A nanobody against a Polynucleobacter transcriptional regulator

The target is a transcriptional regulator from Polynucleobacter, possibly a single domain of it.

Target sequence: MKLEFIGPASLLENGNVAFPALLDAKPMQCVFSFEALQDLDADGVEKDSLRLFQNHQLKLLSIAENKILAGHAVDGAVHVFSHDLVLD

Starting nanobody: QVQLQESGGGLVQPGGSLRLSCTASESILILNSVGWYRQISGKERELVARIRIADGSTDYSDSVKGRFTITRDNTKNTVYLQMNSLKRGDTAVYYCNARIQVRSFMLGIWGQGTQVTVSS

The two are predicted to dock like this:
């Protein structure tokens, strides 16, 4: 299994962040919820989802990797929610 | 965390030359590969040239073969794109991209881009 996080991150209309990836050369989207990104903001003041993602990128991508390896991708996408930050 | 900074873009006449530089914030020896992509206005980013750090092998898109050359200087942590015989169709934002193995996955890192404009 070969996982490549290609990027760059992009902002979706709902405040979620998408990060393009390849799993065994096939497209996969990693989607990080706005709520999960807000939970990582220690001061609770940053509203720019892309900046929040960038500041925590390796942690967030590692969580996405774990979900992919656990078989939690659906229709070519893996979704990272607030509850995934606790189970990390 | 590795960061990439592009430089060397600018305005040039058709038939002219430019050299782009991509400098990494750490040794390029830790990278799997470094490449140049470009985004022509209204289109998706496309690969231009890539060099693999381990063995120095290169790939070029057909549209630039024979005109562009990718090279590296490991001591300066820099990868270069020499662009000769430039055409108006080469006008684009050029992005440096690095790929690095992070534990169990490959990660792509992007620079912010440098504008190349070929115009008389």
């Amino acid at each position: 299994m070969k996982l490549e996080f290609i990027g760059p991150a992009s902002l979706l209309e709902n405040g979620n962040v998408a990060f393009p990836a390849l799993l065994d050369a096939k497209p996969m989207q990693c989607v990080f919820s706005f709520e999960a990104l807000q939970d990582l903001d220690a001061d609770g003041v940053e509203k720019d989802s892309l900046r929040l993602f960038q500041n925590h990128q390796l942690k967030l991508l590692s969580i996405a990797e774990n979900k992919i390896l656990a078989g939690h991708a659906v229709d070519g996408a893996v979704h990272v929610f607030s509850h995934d930050l606790v189970l990390d | 965390q590795v960061q990439l900074q592009e430089s060397g873009g600018g305005l040039v006449q058709p038939g002219g030359s430019l050299r782009l530089s991509c400098t990494a914030s750490e040794s390029i020896l830790i990278l799997n590969s470094v490449g140049w992509y470009r985004q022509i206005s209204g289109k998706e980013r496309e690969l231009v040239a890539r060099i693999r750090i381990a063995d120095g092998s290169t790939d070029y898109s057909d549209s630039v073969k024979g005109r562009f050359t990718i090279t590296r200087d490991n001591t300066k942590n820099t990868v270069y794109l020499q662009m000769n015989s430039l055409k108006r169709g080469d006008t684009a934002v050029y992005y440096c991209n690095a790929r690095i193995q992070v534990r169990s996955f490959m990660l792509g890192i992007w620079g912010q881009g440098t504008q190349v404009t070929v115009s008389s």

The site combines the target's N-terminal stretch, Lys2 to Pro8, with Phe19 and a helical surface from Gln54 to Asn66. The binder meets it mainly through its CDR3 loop, which includes Arg99 to Ile109. Numbering is sequential along each chain, not by an antibody scheme.

All structures and effects reported here come from computer prediction, not measurement. Each mutant is made from, and compared with, the best design so far, called the incumbent.

Mutant 1. Problem: What does methionine in place of the binder's Gly108 do? Solution: Computed binding goes up. The backbone hydrogen bond to target Phe5 remains, and the new side chain rests against target Ile6, probably covering nonpolar surface that glycine cannot. Binder Leu107 also gains contact with target Phe5 and Phe19. This mutant becomes the incumbent.

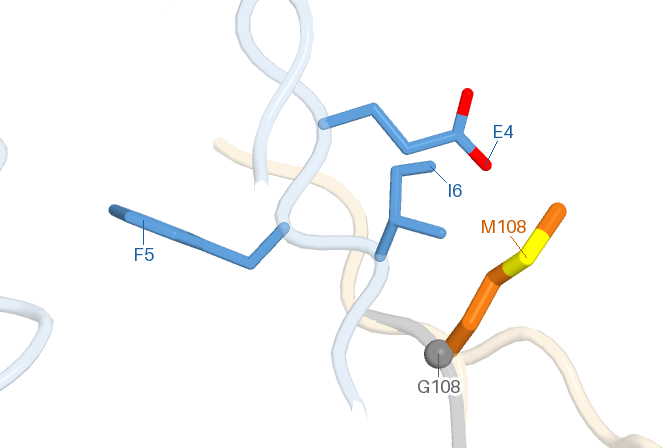
Methionine (orange) in place of binder Gly108 (gray), with target Glu4, Phe5 and Ile6 (blue). Throughout, dashed lines are the polar contacts of just the one model drawn; some don't hold up in repeat predictions, and the text doesn't count them.

Mutant 2. Problem: How does alanine in place of the binder's Leu107 fare? Solution: The predicted effect is positive. Leucine lies against target Phe5 and Phe19, whereas alanine only grazes Phe5, Leu58 and Leu61. Binder Gln1 gains hydrogen bonds to the backbone of target Gln57 and Leu58, so the smaller residue may let the binder settle closer to the helix. The edit is kept.

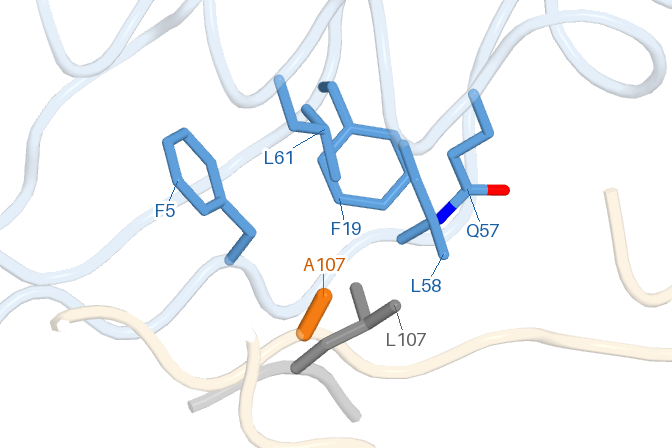
Alanine in place of binder Leu107, with target Phe5, Phe19, Gln57, Leu58 and Leu61.

Mutant 3. Problem: What follows from isoleucine in place of the binder's Met108? Solution: The mutant is a much poorer predicted binder. Isoleucine keeps methionine's contact with target Ile6 and its backbone hydrogen bonds to target Phe5 and Gln57. Contacts shift elsewhere but do not explain so large a drop. Met108 stays.

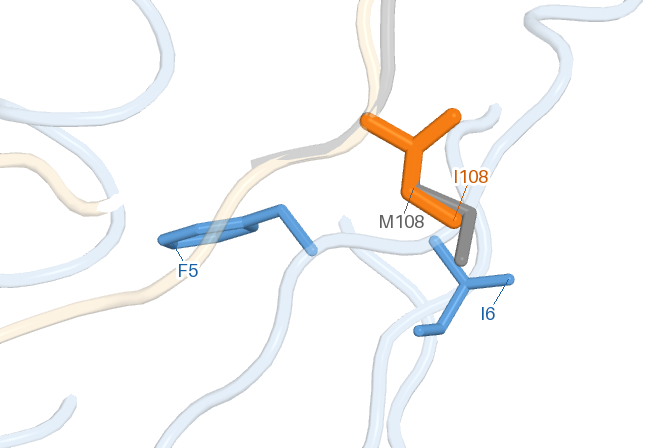
Isoleucine in place of binder Met108, with target Phe5 and Ile6.

Mutant 4. Problem: What happens with aspartate in place of the binder's Ile109? Solution: Computed binding goes down sharply. Isoleucine only brushes target Gln57, and the mutant has no reliably predicted placement, so contacts offer no explanation. Perhaps a nonpolar residue here supports the loop's shape. The edit is dropped.

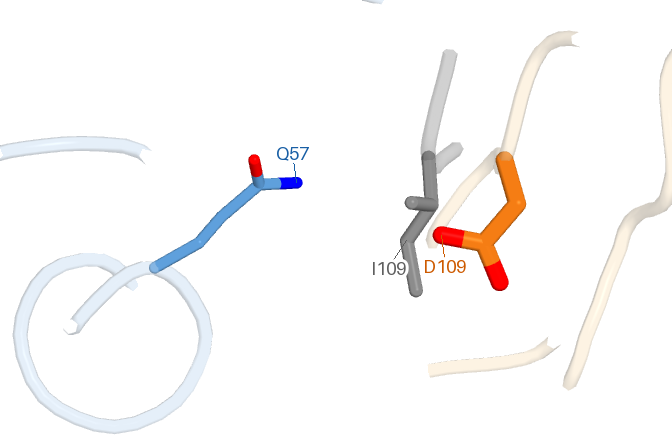
Aspartate in place of binder Ile109, with target Gln57.

Mutant 5. Problem: How does the binder fare with tryptophan in place of Val102 and asparagine in place of Phe105? Solution: It is expected to be a far weaker binder. Phe105 nestles among target Leu3, Phe5, Leu61, Ser62 and Glu65, whereas asparagine only touches Leu3 and hydrogen-bonds to Glu65. Tryptophan trades valine's contact with target Leu58 for Phe5, Leu61 and Ser62. A polar residue in a largely nonpolar hollow is a plausible cause, but the edits are not separated. Neither is kept.

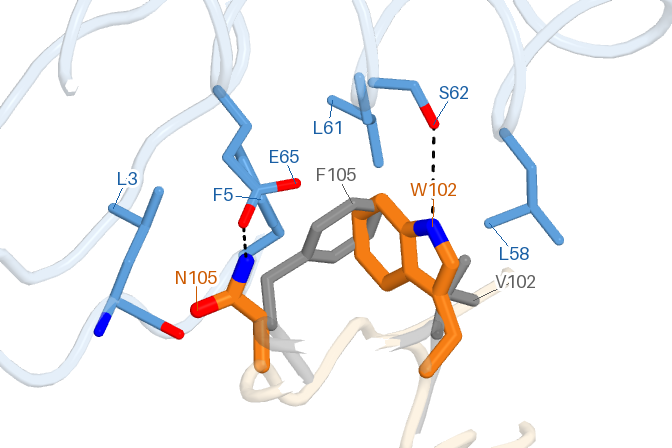
Tryptophan in place of binder Val102 and asparagine in place of Phe105, with target Leu3, Phe5, Leu58, Leu61, Ser62 and Glu65.

Mutant 6. Problem: What about tyrosine in place of the binder's Ile100, together with valine in place of Phe105? Solution: The predicted effect is strongly negative. In the incumbent, Ile100 leans on target Leu58 and Phe105 fills its hollow, but the mutant's position on the target is too uncertain to read. Tyrosine could crowd the helix, or valine could leave a gap. The incumbent stands.

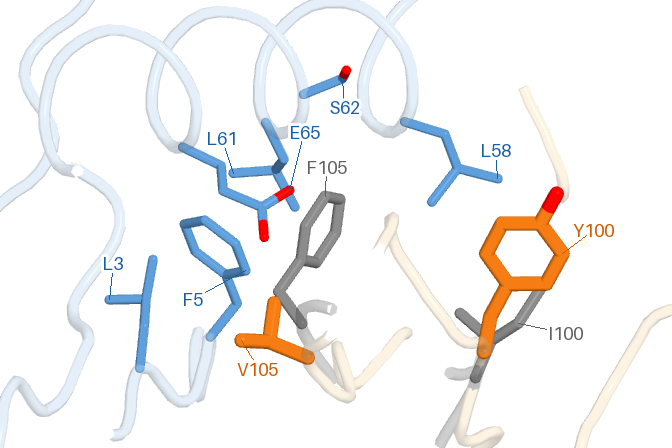
Tyrosine in place of binder Ile100 and valine in place of Phe105, with target Leu3, Phe5, Leu58, Leu61, Ser62 and Glu65.

Mutant 7. Problem: What comes of phenylalanine in place of the binder's Met106 and tryptophan in place of Met108? Solution: This is a better predicted binder. Like methionine, Phe106 lies against target Glu4 and pairs its backbone with target Leu3 and Phe5. Trp108 keeps the earlier contacts and also covers and hydrogen-bonds to Glu4, which suits a broad ring bearing an NH group. Binder Arg103 gains hydrogen bonds to target Ser62 and Asn66. This comparison cannot divide the credit, and both edits enter the incumbent.

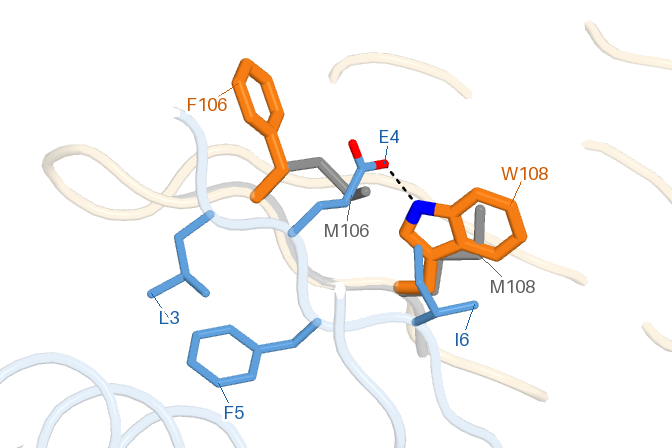
Phenylalanine in place of binder Met106 and tryptophan in place of Met108, with target Leu3, Glu4, Phe5 and Ile6.

Mutant 8. Problem: What does glycine in place of the binder's Trp108 do? Solution: Computed binding goes down steeply. The backbone hydrogen bonds survive, but the side-chain contacts with target Glu4 and Ile6 vanish, suggesting that backbone pairing supplies only part of this position's value. Trp108 stays.

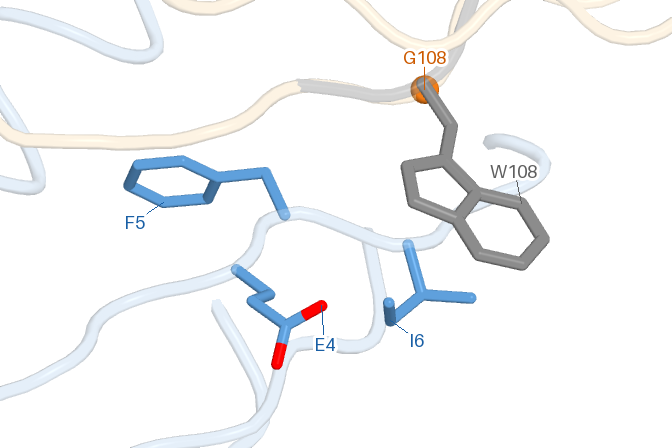
Glycine in place of binder Trp108, with target Glu4, Phe5 and Ile6.

Mutant 9. Problem: And methionine in place of the binder's Trp108? Solution: The mutant is expected to be a much weaker binder. Methionine still reaches target Ile6 but neither covers nor hydrogen-bonds to Glu4. Since Phe106 is still present, this isolates tryptophan as an important part of the pair in mutant 7. The incumbent is unchanged.

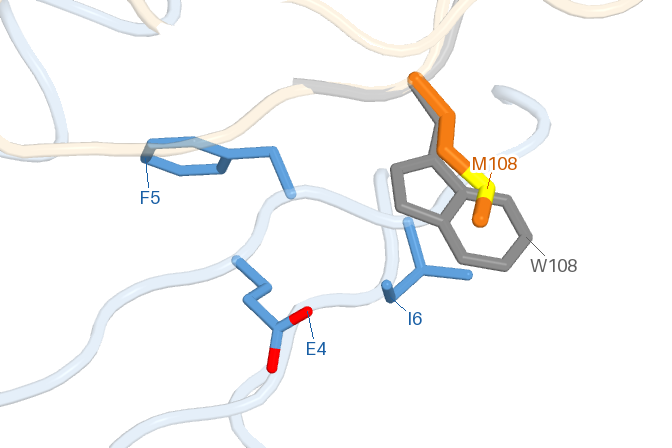
Methionine in place of binder Trp108, with target Glu4, Phe5 and Ile6.

Mutant 10. Problem: How does glutamine in place of the binder's Phe106 fare? Solution: The predicted effect is negative. Backbone pairing persists, but the packing against target Glu4 goes, as does binder Arg99's salt bridge to it. The ring may help hold Glu4 in position. Phe106 is retained.

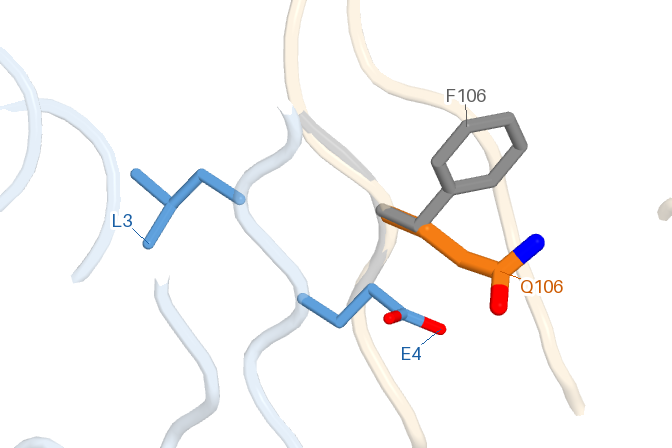
Glutamine in place of binder Phe106, with target Leu3 and Glu4.

Mutant 11. Problem: What follows from isoleucine in place of the binder's Arg103? Solution: Computed binding is about the same. Arginine forms a salt bridge with target Glu65 and hydrogen bonds to Asn66 and the Ser62 backbone, while isoleucine makes no lasting contact. Those polar links apparently add little, perhaps because water competes for them. The incumbent keeps Arg103.

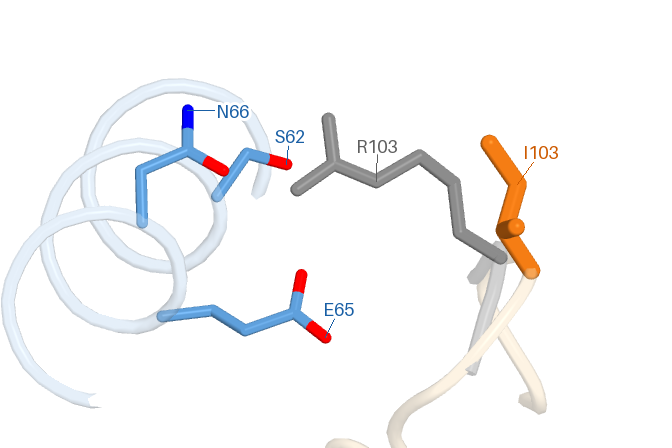
Isoleucine in place of binder Arg103, with target Ser62, Glu65 and Asn66.

Mutant 12. Problem: What happens with alanine in place of the binder's Phe105? Solution: It is a far poorer predicted binder. Alanine touches target Leu3 and Phe5 and makes a backbone hydrogen bond to Glu65, but loses the ring's packing against Leu61, Ser62 and Glu65. Neighboring binder residues find new contacts, yet the hollow probably remains underfilled. The edit is discarded.

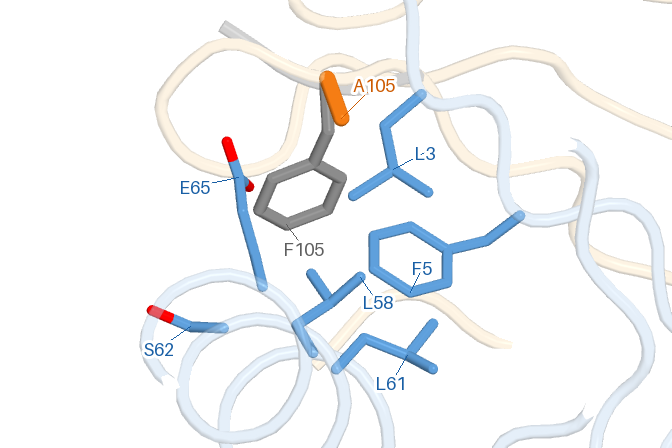
Alanine in place of binder Phe105, with target Leu3, Phe5, Leu58, Leu61, Ser62 and Glu65.

Mutant 13. Problem: What does asparagine in place of the binder's Ser104 do? Solution: The predicted effect is roughly neutral. Serine's hydrogen bond to target Glu65 gives way to a glancing contact, so this link also seems dispensable. Ser104 stays.

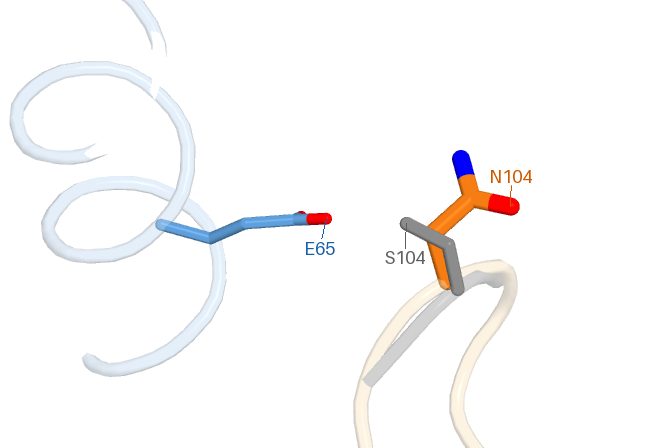
Asparagine in place of binder Ser104, with target Glu65.

Mutant 14. Problem: What about leucine in place of the binder's Phe105? Solution: Computed binding goes down by a wide margin. Leucine meets target Phe5, Leu58 and Leu61 but misses Leu3, Ser62 and Glu65. Nonpolar character alone seems insufficient, and the ring's size and flatness probably let it span strand and helix. Phe105 is retained.

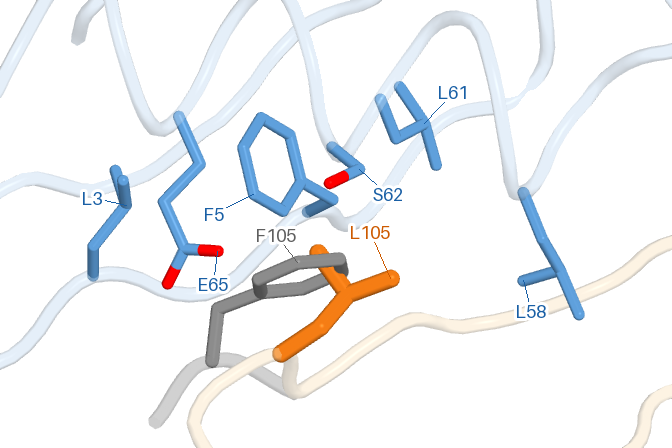
Leucine in place of binder Phe105, with target Leu3, Phe5, Leu58, Leu61, Ser62 and Glu65.

Mutant 15. Problem: How does leucine in place of the binder's Trp108 fare? Solution: The predicted effect is large and negative. Like methionine, leucine keeps the backbone hydrogen bonds and touches target Ile6 but loses Glu4, again suggesting that tryptophan's reach to Glu4 matters. The incumbent holds.

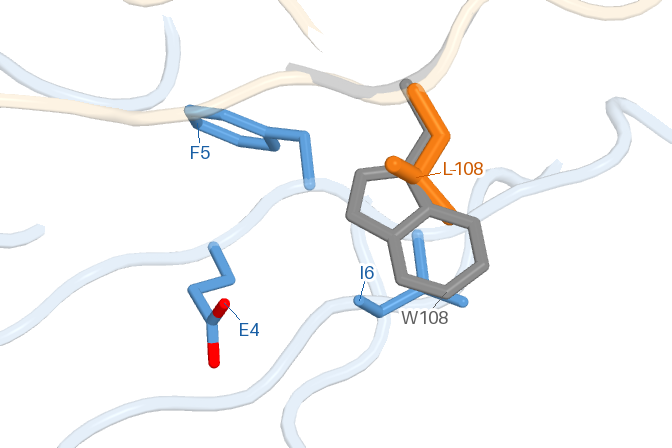
Leucine in place of binder Trp108, with target Glu4, Phe5 and Ile6.

Mutant 16. Problem: What comes of lysine in place of the binder's Arg99? Solution: The mutant is expected to be a weaker binder. Lysine keeps the salt bridge to target Glu4 and avoids arginine's closeness to the positively charged target Lys2, but binder Trp108 loses its hydrogen bond to Glu4. Arginine's broader charged group may orient Glu4 toward the tryptophan. Arg99 stays.

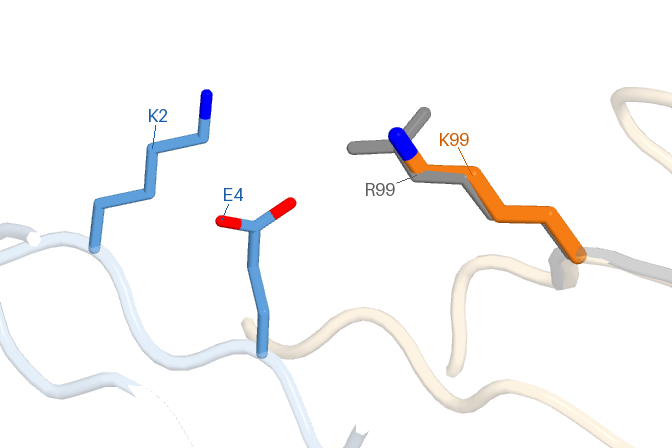
Lysine in place of binder Arg99, with target Lys2 and Glu4.

The best design overall is mutant 7, which differs from the start by Phe106, Ala107 and Trp108. It is a far better predicted binder than the start, and its interface is modelled with confidence.

Final sequence: QVQLQESGGGLVQPGGSLRLSCTASESILILNSVGWYRQISGKERELVARIRIADGSTDYSDSVKGRFTITRDNTKNTVYLQMNSLKRGDTAVYYCNARIQVRSFFAWIWGQGTQVTVSS

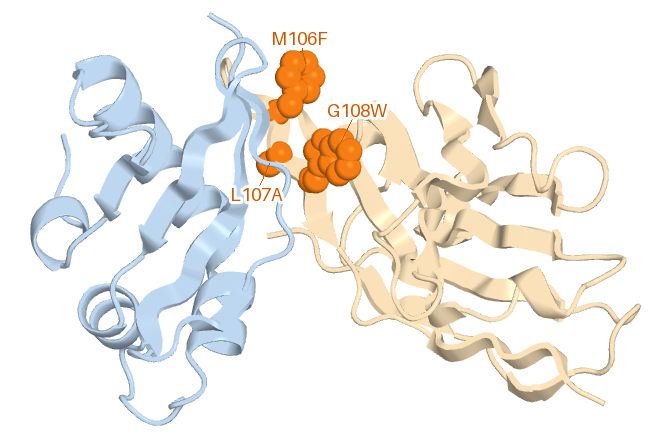
The whole final complex, with the target in pale blue, the binder in pale orange and the side chains that differ from the start as orange spheres.

Against this target, the predictions favor a CDR3 that pairs through the backbone of positions 106 and 108 with target Leu3 and Phe5. Beside that pairing, they favor phenylalanine at binder position 105 to bridge strand and helix, and a small residue at 107. Target Glu4 is best met by binder Arg99, Phe106 and Trp108 together, with the tryptophan also covering target Ile6. The binder's polar contacts from positions 103 and 104 each appear optional. The predictions argue against smaller side chains at 105 or 108, glutamine at 106, lysine at 99 and aspartate at 109.